Interviewer: The target is an ester cyclase from Enterobacteriaceae: MLGKIKVLISEADKVVAYVVFEGIHNNEMHGYKPTGKKVRISLMMLLTIEGGKIKEKRAHFDYNDIVRQIS

The starting nanobody, numbered sequentially, is: QVQLQESGGGLVQAGGSLRLSCAASGYTFLIIKMGWYRQAPGKEREFVAAIILDALTNYADSVKGRFTISRDNAKNTVYLQMNSLKPEDTAVYYCAADSLTASGYDYWGQGTQVTVSS

Predicted starting complex, target first:
């Protein structure tokens, strides 16, 4: 599974999804050459819904958490 | 809304190579995950490869070592380099992007045909 929702919260026109993605570090990232290591990304998606459509989508995650896994 | 357009499909001899491209347009937000799926006649659509951000990848076991997914540094164009092609790789290849759900994709292309002759 490439990504899993761990928590979903909604209130009014906002939806927050806590999501975990997993992948292999195969491309240069943040100055680090490919390491072949398995990496997990935890991120929060904040969605604003209007008329049944996504009006806005933001993703927040700790990039240094990724760097610590590949360094 | 995000629109995806695949290109680069065609007919190729077994052992040959093809490079698929998928250009995304119409986006107003960061696209976190892009990927490739394929569907052969009479079969269910199956996962091929995915790239998260621009560096983390996943591959189906059947294509590991032969296919490489990459993403343009300018973002939102994804590529699938397919080497050592086999007749069983024959399928319509679909580009997919991002999702409200972690296990799915919200946006799909119309597909590009890849045919590998023996």

Designer: Every structure, gain, loss and unchanged result described here is a computational estimate, not a measurement.

Interviewer: What does p.Thr101Gln do in the binder's CDR3?

Designer: It is computed to be neutral, so the parent sequence stays. Threonine rests against target Ile5 and glutamine finds no lasting partner, suggesting that this contact matters little.

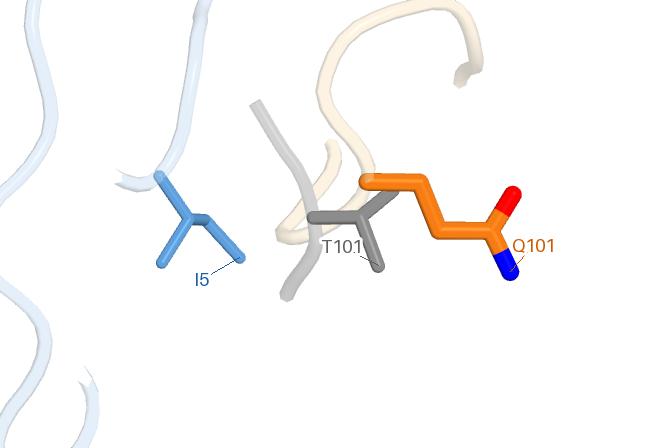
p.Thr101Gln beside target Ile5, with the old side chain gray, the new orange and the target blue. Only one of the repeated predictions is pictured each time, with dashes for its possible hydrogen bonds; the text follows the consensus of the predictions, so the two can differ.

Interviewer: And p.Ile52Val, p.Asp54Tyr and p.Asn58Trp in CDR2?

Designer: That variant is computed to be unfavorable, with no reliable binding arrangement. In the parent sequence, binder Ile52 touches target Phe21, while binder Asp54 and Asn58 hydrogen-bond to target Asn27 and Glu22. Two added aromatics may crowd this region.

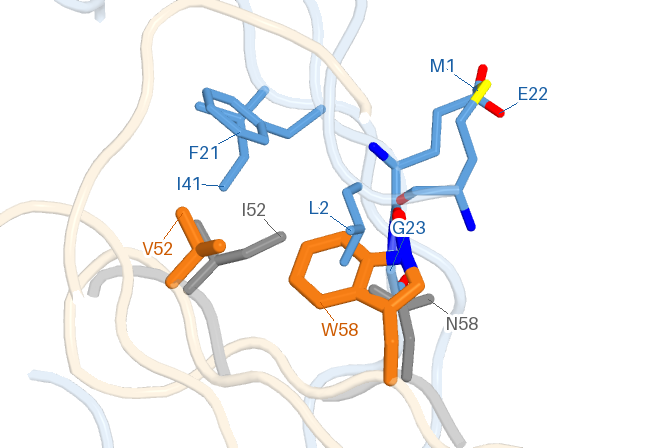
p.Asn58Trp and p.Ile52Val near target Leu2, Phe21 and Glu22.

Interviewer: What about p.Lys33Arg in CDR1, with p.Thr101Ile and p.Tyr105Leu in CDR3?

Designer: Together they are computed to be favorable, and all are kept. Arginine retains lysine's packing against target Leu2 and Phe21 and adds target Met1, hydrogen-bonding to its backbone. The far-reaching guanidinium may explain the gain, since the other new residues only graze the target, but its effect isn't isolated.

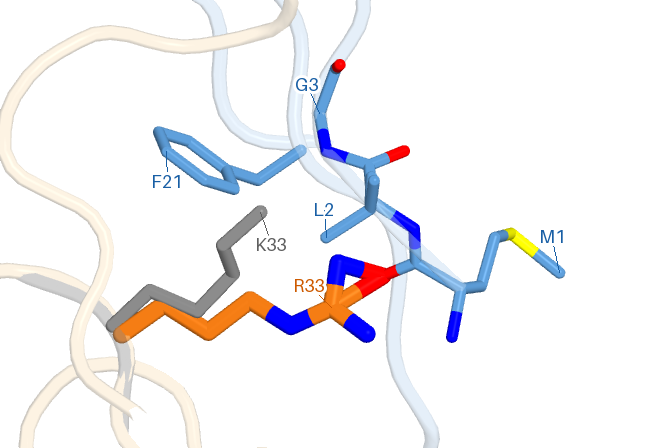
p.Lys33Arg near target Met1, Leu2 and Phe21.

Interviewer: How do p.Thr57Tyr, p.Ala102Ser and p.Ser103Pro fare?

Designer: They are computed to be strongly unfavorable, leaving the binder's placement uncertain. Of the original residues, only CDR2's Thr57 has steady contacts, hydrogen-bonding to target Asn26 and the backbone of target Ile24.

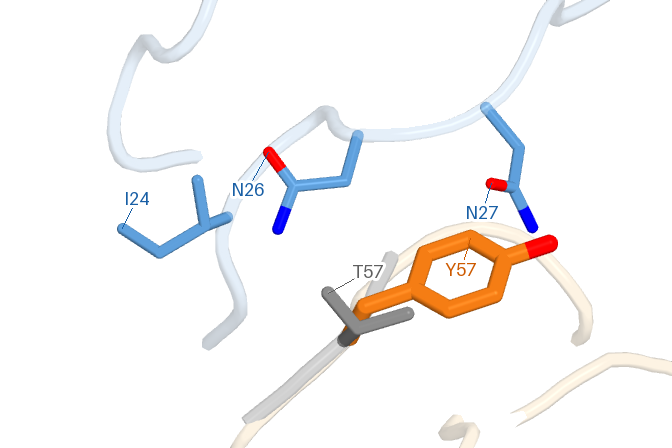
p.Thr57Tyr overlaid on the parent pose, near target Ile24, Asn26 and Asn27.

Interviewer: And p.Thr57Tyr alone?

Designer: It too is computed to be strongly unfavorable, again without a dependable pose. In this parent sequence, that substitution suffices, perhaps because a large ring cannot reproduce threonine's short-range hydrogen bond to target Asn26.

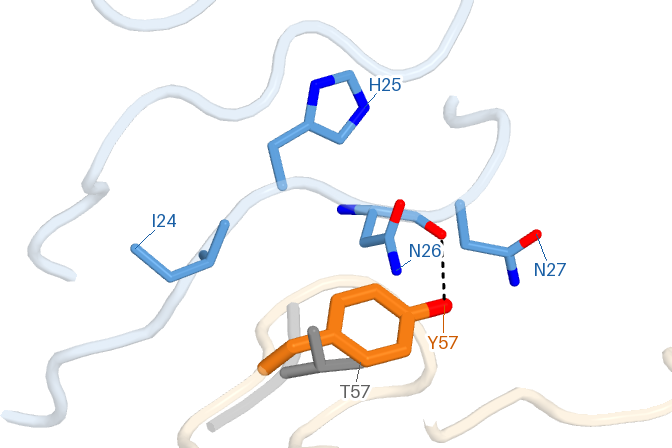
p.Thr57Tyr beside target Ile24 through Asn27.

Interviewer: What happens with p.Thr28Ile in CDR1?

Designer: This substitution is computed to be favorable and joins the parent sequence. Threonine only brushes target Lys55 and isoleucine has no steady partner, so local contacts don't explain it. The binder shifts: its Leu100 gains a backbone hydrogen bond with target Ala59 and its Leu53 meets target Met29, while CDR1 loses some packing.

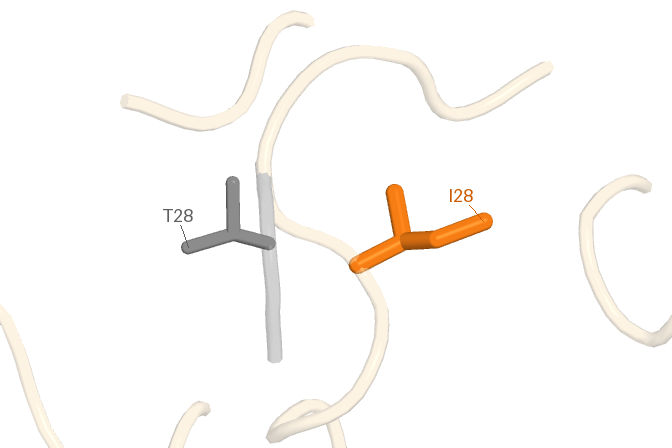
p.Thr28Ile, with the old binder overlaid on the new pose.

Interviewer: Next, p.Ile32Leu and p.Asp54Gly?

Designer: The pair is computed to be favorable and carries forward. Where isoleucine skims target Leu43 and Phe61, leucine nestles against both and target Phe21. Glycine preserves the backbone bond to target Asn27. Leucine's branching may fit this hydrophobic patch better, though either substitution could contribute.

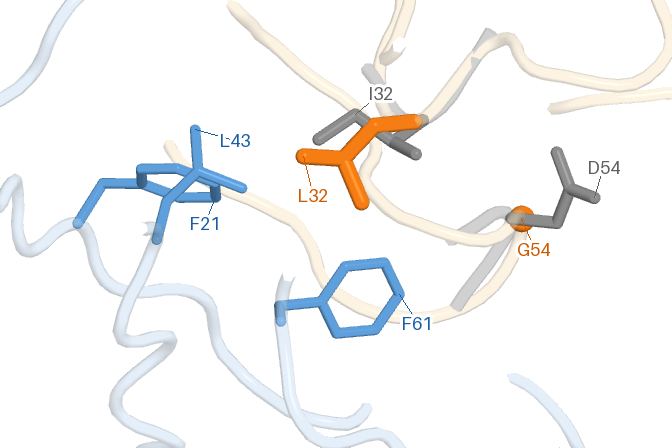
p.Ile32Leu and p.Asp54Gly with target Phe21, Leu43 and Phe61.

Interviewer: What of p.Leu32Trp and p.Ala102Gln?

Designer: The effect is computed to be about neutral, and neither is kept. Tryptophan loses target Phe61, while glutamine keeps alanine's backbone bond to target Lys57 and adds packing there. Gains and losses may cancel.

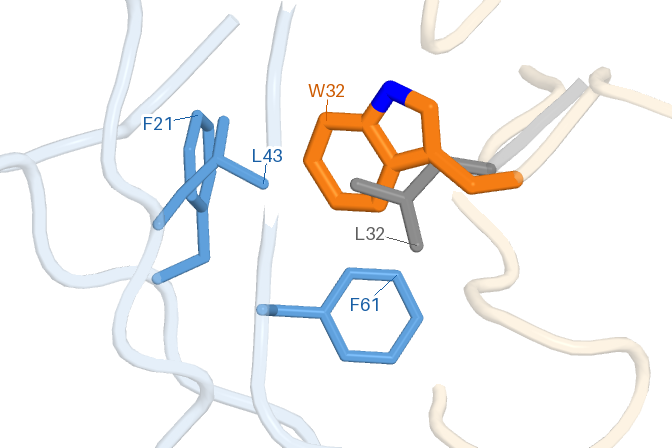
p.Leu32Trp near target Phe21, Leu43 and Phe61.

Interviewer: And p.Leu56Ile, p.Thr57His and p.Ala96Trp?

Designer: This combination is computed to be unfavorable. Binder Leu56 sits among target Gly23, Ile24, His25, Met29, Val39 and Ile41; isoleucine, branching nearer the backbone, misses target Ile24 and Met29. Histidine loses the hydrogen bond to target Asn26, and tryptophan gains no steady contact. A poorer CDR2 fit is plausible.

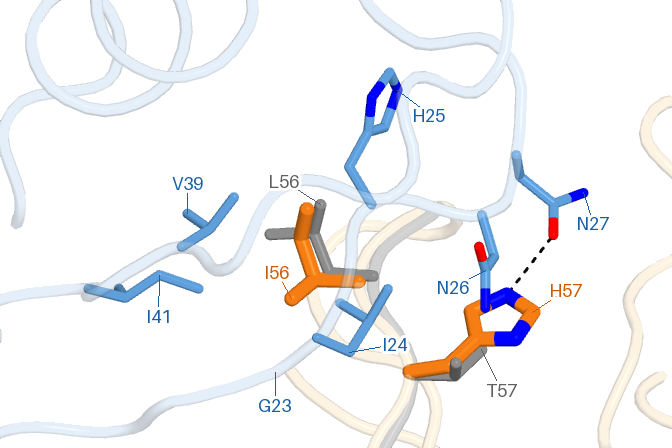
p.Leu56Ile and p.Thr57His near target Ile24, Asn26 and Val39.

Interviewer: How about p.Leu53Val, p.Asp98Arg and p.Asp106Tyr?

Designer: They are computed to be strongly unfavorable, and no trustworthy pose emerges. Binder Leu53 normally contacts target Met29, Phe61 and Tyr63, and binder Asp106 hydrogen-bonds to target Met1. Binder Asp98 forms a salt bridge with target Lys57, which arginine could turn into repulsion.

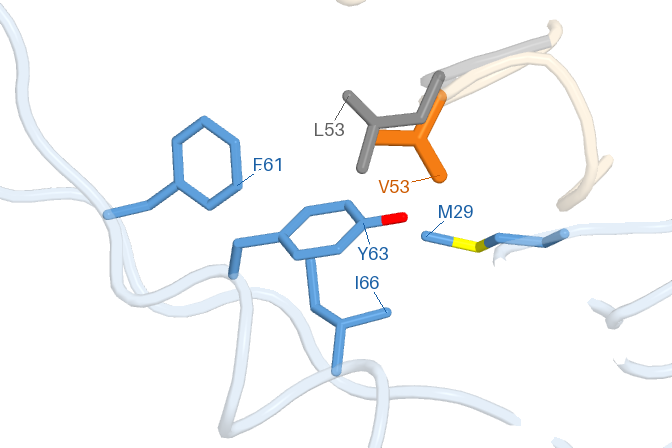
p.Leu53Val overlaid on the parent pose, near target Met29, Phe61 and Tyr63.

Interviewer: What follows from p.Arg33Ile, p.Leu56Val and p.Leu105Asp?

Designer: The result is computed to be unfavorable. Isoleucine loses arginine's hold on target Met1, the shorter valine misses target Ile24, His25 and Met29, and charged aspartate gives up hydrophobic contacts with target Leu2 and Ile54. Any of these could matter.

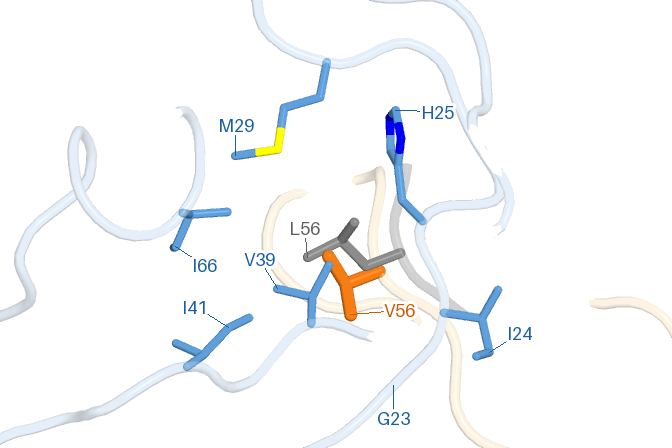
p.Leu56Val among target His25, Met29, Val39 and Ile41.

Interviewer: And p.Leu53Tyr, p.Leu100Gln and p.Asp106Lys?

Designer: That set is computed to be strongly unfavorable, and the binder cannot be placed reliably. Both original leucines lie against target Phe61, where extra bulk or polarity may fit poorly. Lysine also reverses the charge beside target Met1.

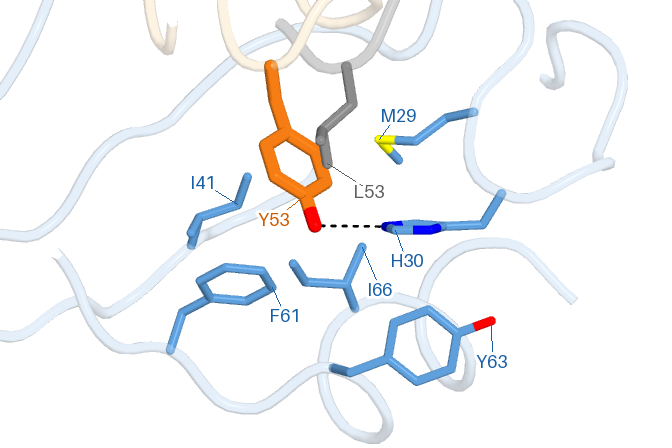
p.Leu53Tyr near target Met29, Phe61 and Tyr63.

Interviewer: What about p.Arg33Tyr, p.Leu56Val and p.Ile101Gly?

Designer: These are also computed to be strongly unfavorable. Tyrosine touches target Met1 but loses arginine's hydrogen bond and its contact with target Phe21. Valine again seems too short, and glycine gives up packing against target Arg58.

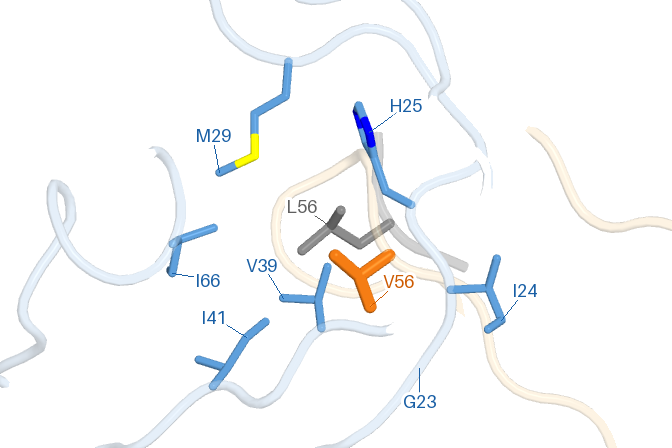
p.Leu56Val with target Gly23, Met29, Val39 and Ile41.

Interviewer: How do p.Thr57Tyr, p.Ser103Pro and p.Gly104Ala fare?

Designer: This variant is computed to be favorable and becomes the parent sequence. Tyrosine keeps the backbone bond with target Ile24 and trades threonine's other hydrogen bond for packing against target Asn26 and Asn27. Binder positions 103 and 104 still make only glancing contact. Tyrosine's earlier penalty apparently depends on context, perhaps the pose or accompanying substitutions; the contacts don't settle which.

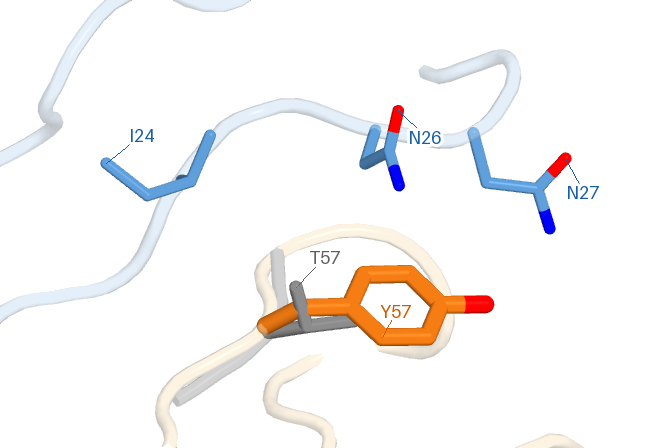
p.Thr57Tyr beside target Ile24, Asn26 and Asn27.

Interviewer: Next, p.Arg33Glu, p.Ala55Gly and p.Leu100Ile?

Designer: The trio is computed to be strongly unfavorable. Glutamate reverses the charge, loses target Phe21 and bonds to target Leu2 instead of Met1. Glycine keeps its backbone bonds but lacks the methyl that rests on target Asn27 and Met29. Isoleucine preserves leucine's contacts, making the other two likelier causes.

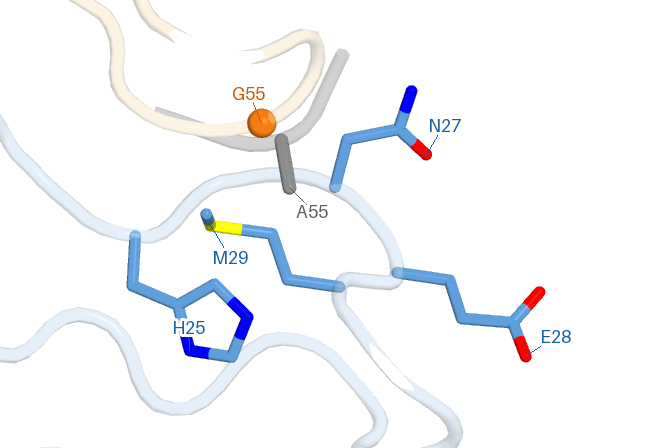
p.Ala55Gly near target His25, Asn27 and Met29.

Interviewer: And p.Arg33Tyr, p.Ala55Ser and p.Leu56Met?

Designer: They are computed to be strongly unfavorable, with no credible pose to inspect. They may disturb arginine's bond to target Met1 and the close nonpolar fit of alanine and leucine around target Met29.

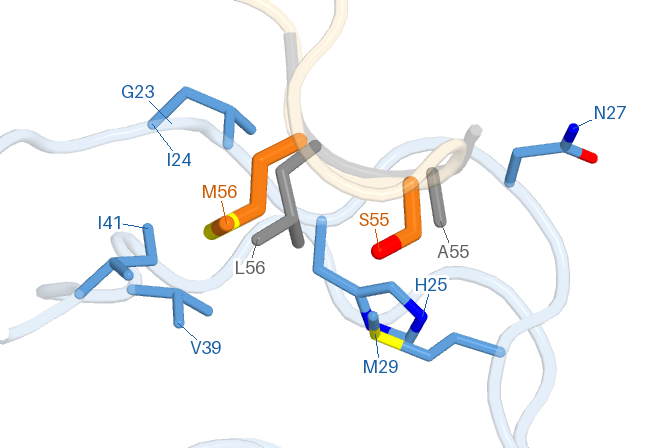
p.Leu56Met and p.Ala55Ser overlaid on the parent pose, near target His25, Asn27 and Met29.

Interviewer: What does p.Leu56Asp do alone?

Designer: It is computed to be strongly unfavorable. Aspartate hydrogen-bonds to target Ile24 and Asn26 but abandons leucine's pocket, and binder Ala55 loses its backbone bond to target Asn26. The largely hydrophobic pocket probably cannot accommodate a charge.

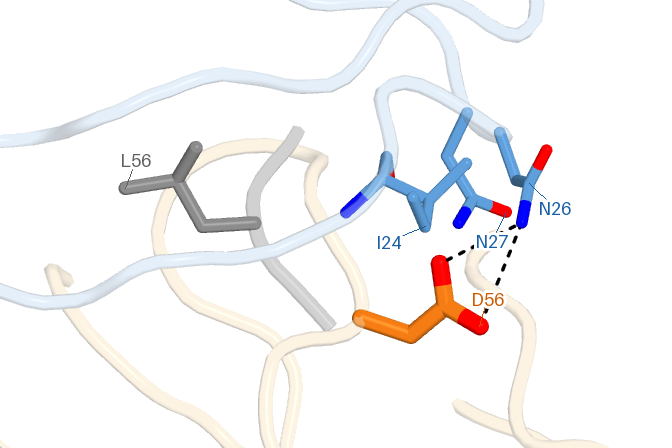
p.Leu56Asp near target Ile24, Asn26 and Asn27, with the old binder overlaid on the new pose.

Interviewer: How about p.Ala55Gln with p.Tyr57Leu?

Designer: Together they are computed to be strongly unfavorable, leaving the pose unresolved. Glutamine may be too large for alanine's niche beside target Asn27 and Met29, and leucine lacks the flat ring that meets target Asn26 and Asn27.

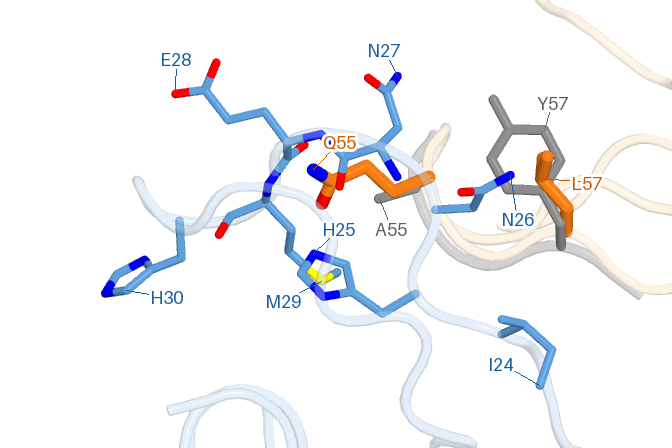
p.Ala55Gln and p.Tyr57Leu overlaid on the parent pose, near target Asn26, Asn27 and Met29.

Interviewer: And p.Ala55Thr, p.Tyr57Leu and p.Ile101Glu?

Designer: This variant is likewise computed to be strongly unfavorable. Threonine keeps alanine's packing but loses the backbone bonds to target Asn26 and Asn27, perhaps because its branch displaces the loop. Leucine loses target Asn27, while glutamate, like isoleucine, hardly reaches the target.

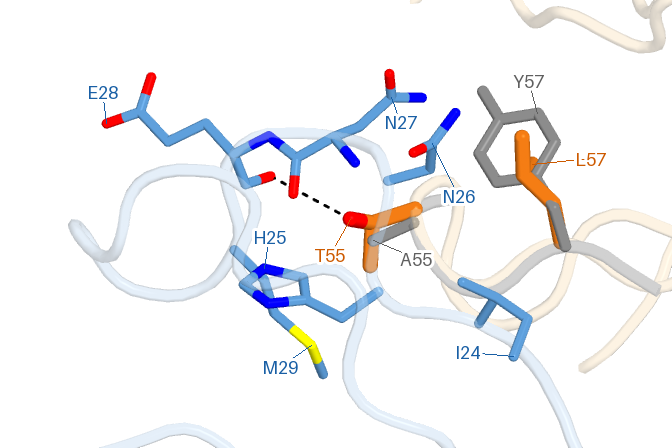
p.Ala55Thr and p.Tyr57Leu beside target Ile24 through Met29.

Interviewer: Which design is best overall?

Designer: The one carrying p.Thr28Ile, p.Ile32Leu, p.Lys33Arg, p.Asp54Gly, p.Thr57Tyr, p.Thr101Ile, p.Ser103Pro, p.Gly104Ala and p.Tyr105Leu. It is computed to be far more favorable than the start, with a confidently predicted interface: QVQLQESGGGLVQAGGSLRLSCAASGYIFLILRMGWYRQAPGKEREFVAAIILGALYNYADSVKGRFTISRDNAKNTVYLQMNSLKPEDTAVYYCAADSLIAPALDYWGQGTQVTVSS

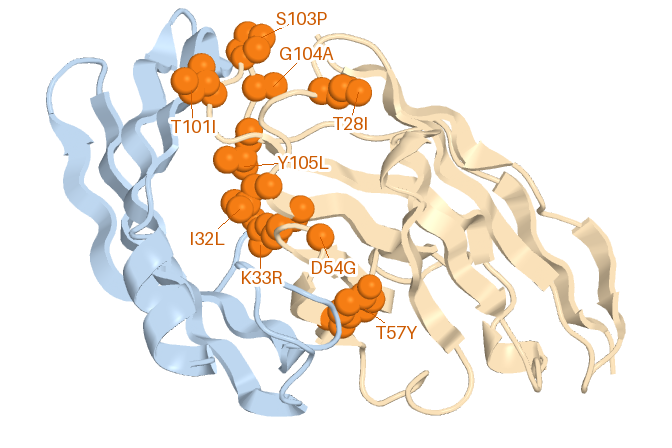
The final complex, with the target pale blue, the binder pale orange and substituted side chains as orange spheres.

Interviewer: What does this target want from a binder?

Designer: The predictions favor backbone hydrogen bonds from CDR2 to target Ile24, Asn26 and Asn27, and from CDR3 to target Lys57 and Ala59. In CDR2, they favor a small alanine at 55 and leucine at 56, filling the pocket by target Met29, Val39 and Ile41. Binder leucines at 32, 53, 100 and 105 cover further hydrophobic surface, including target Phe21, Ile54 and Phe61. Binder Arg33 and Asp106 hydrogen-bond to target Met1's backbone, and binder Asp98 pairs with target Lys57.

They disfavor a negative charge at binder position 56. Evidence from combined substitutions also argues against reshaping binder Leu53, Ala55 or Leu56, replacing its Arg33, or removing those aspartates. Tyrosine at binder position 57 depends on its surroundings, so it needs judging afresh in each parent sequence.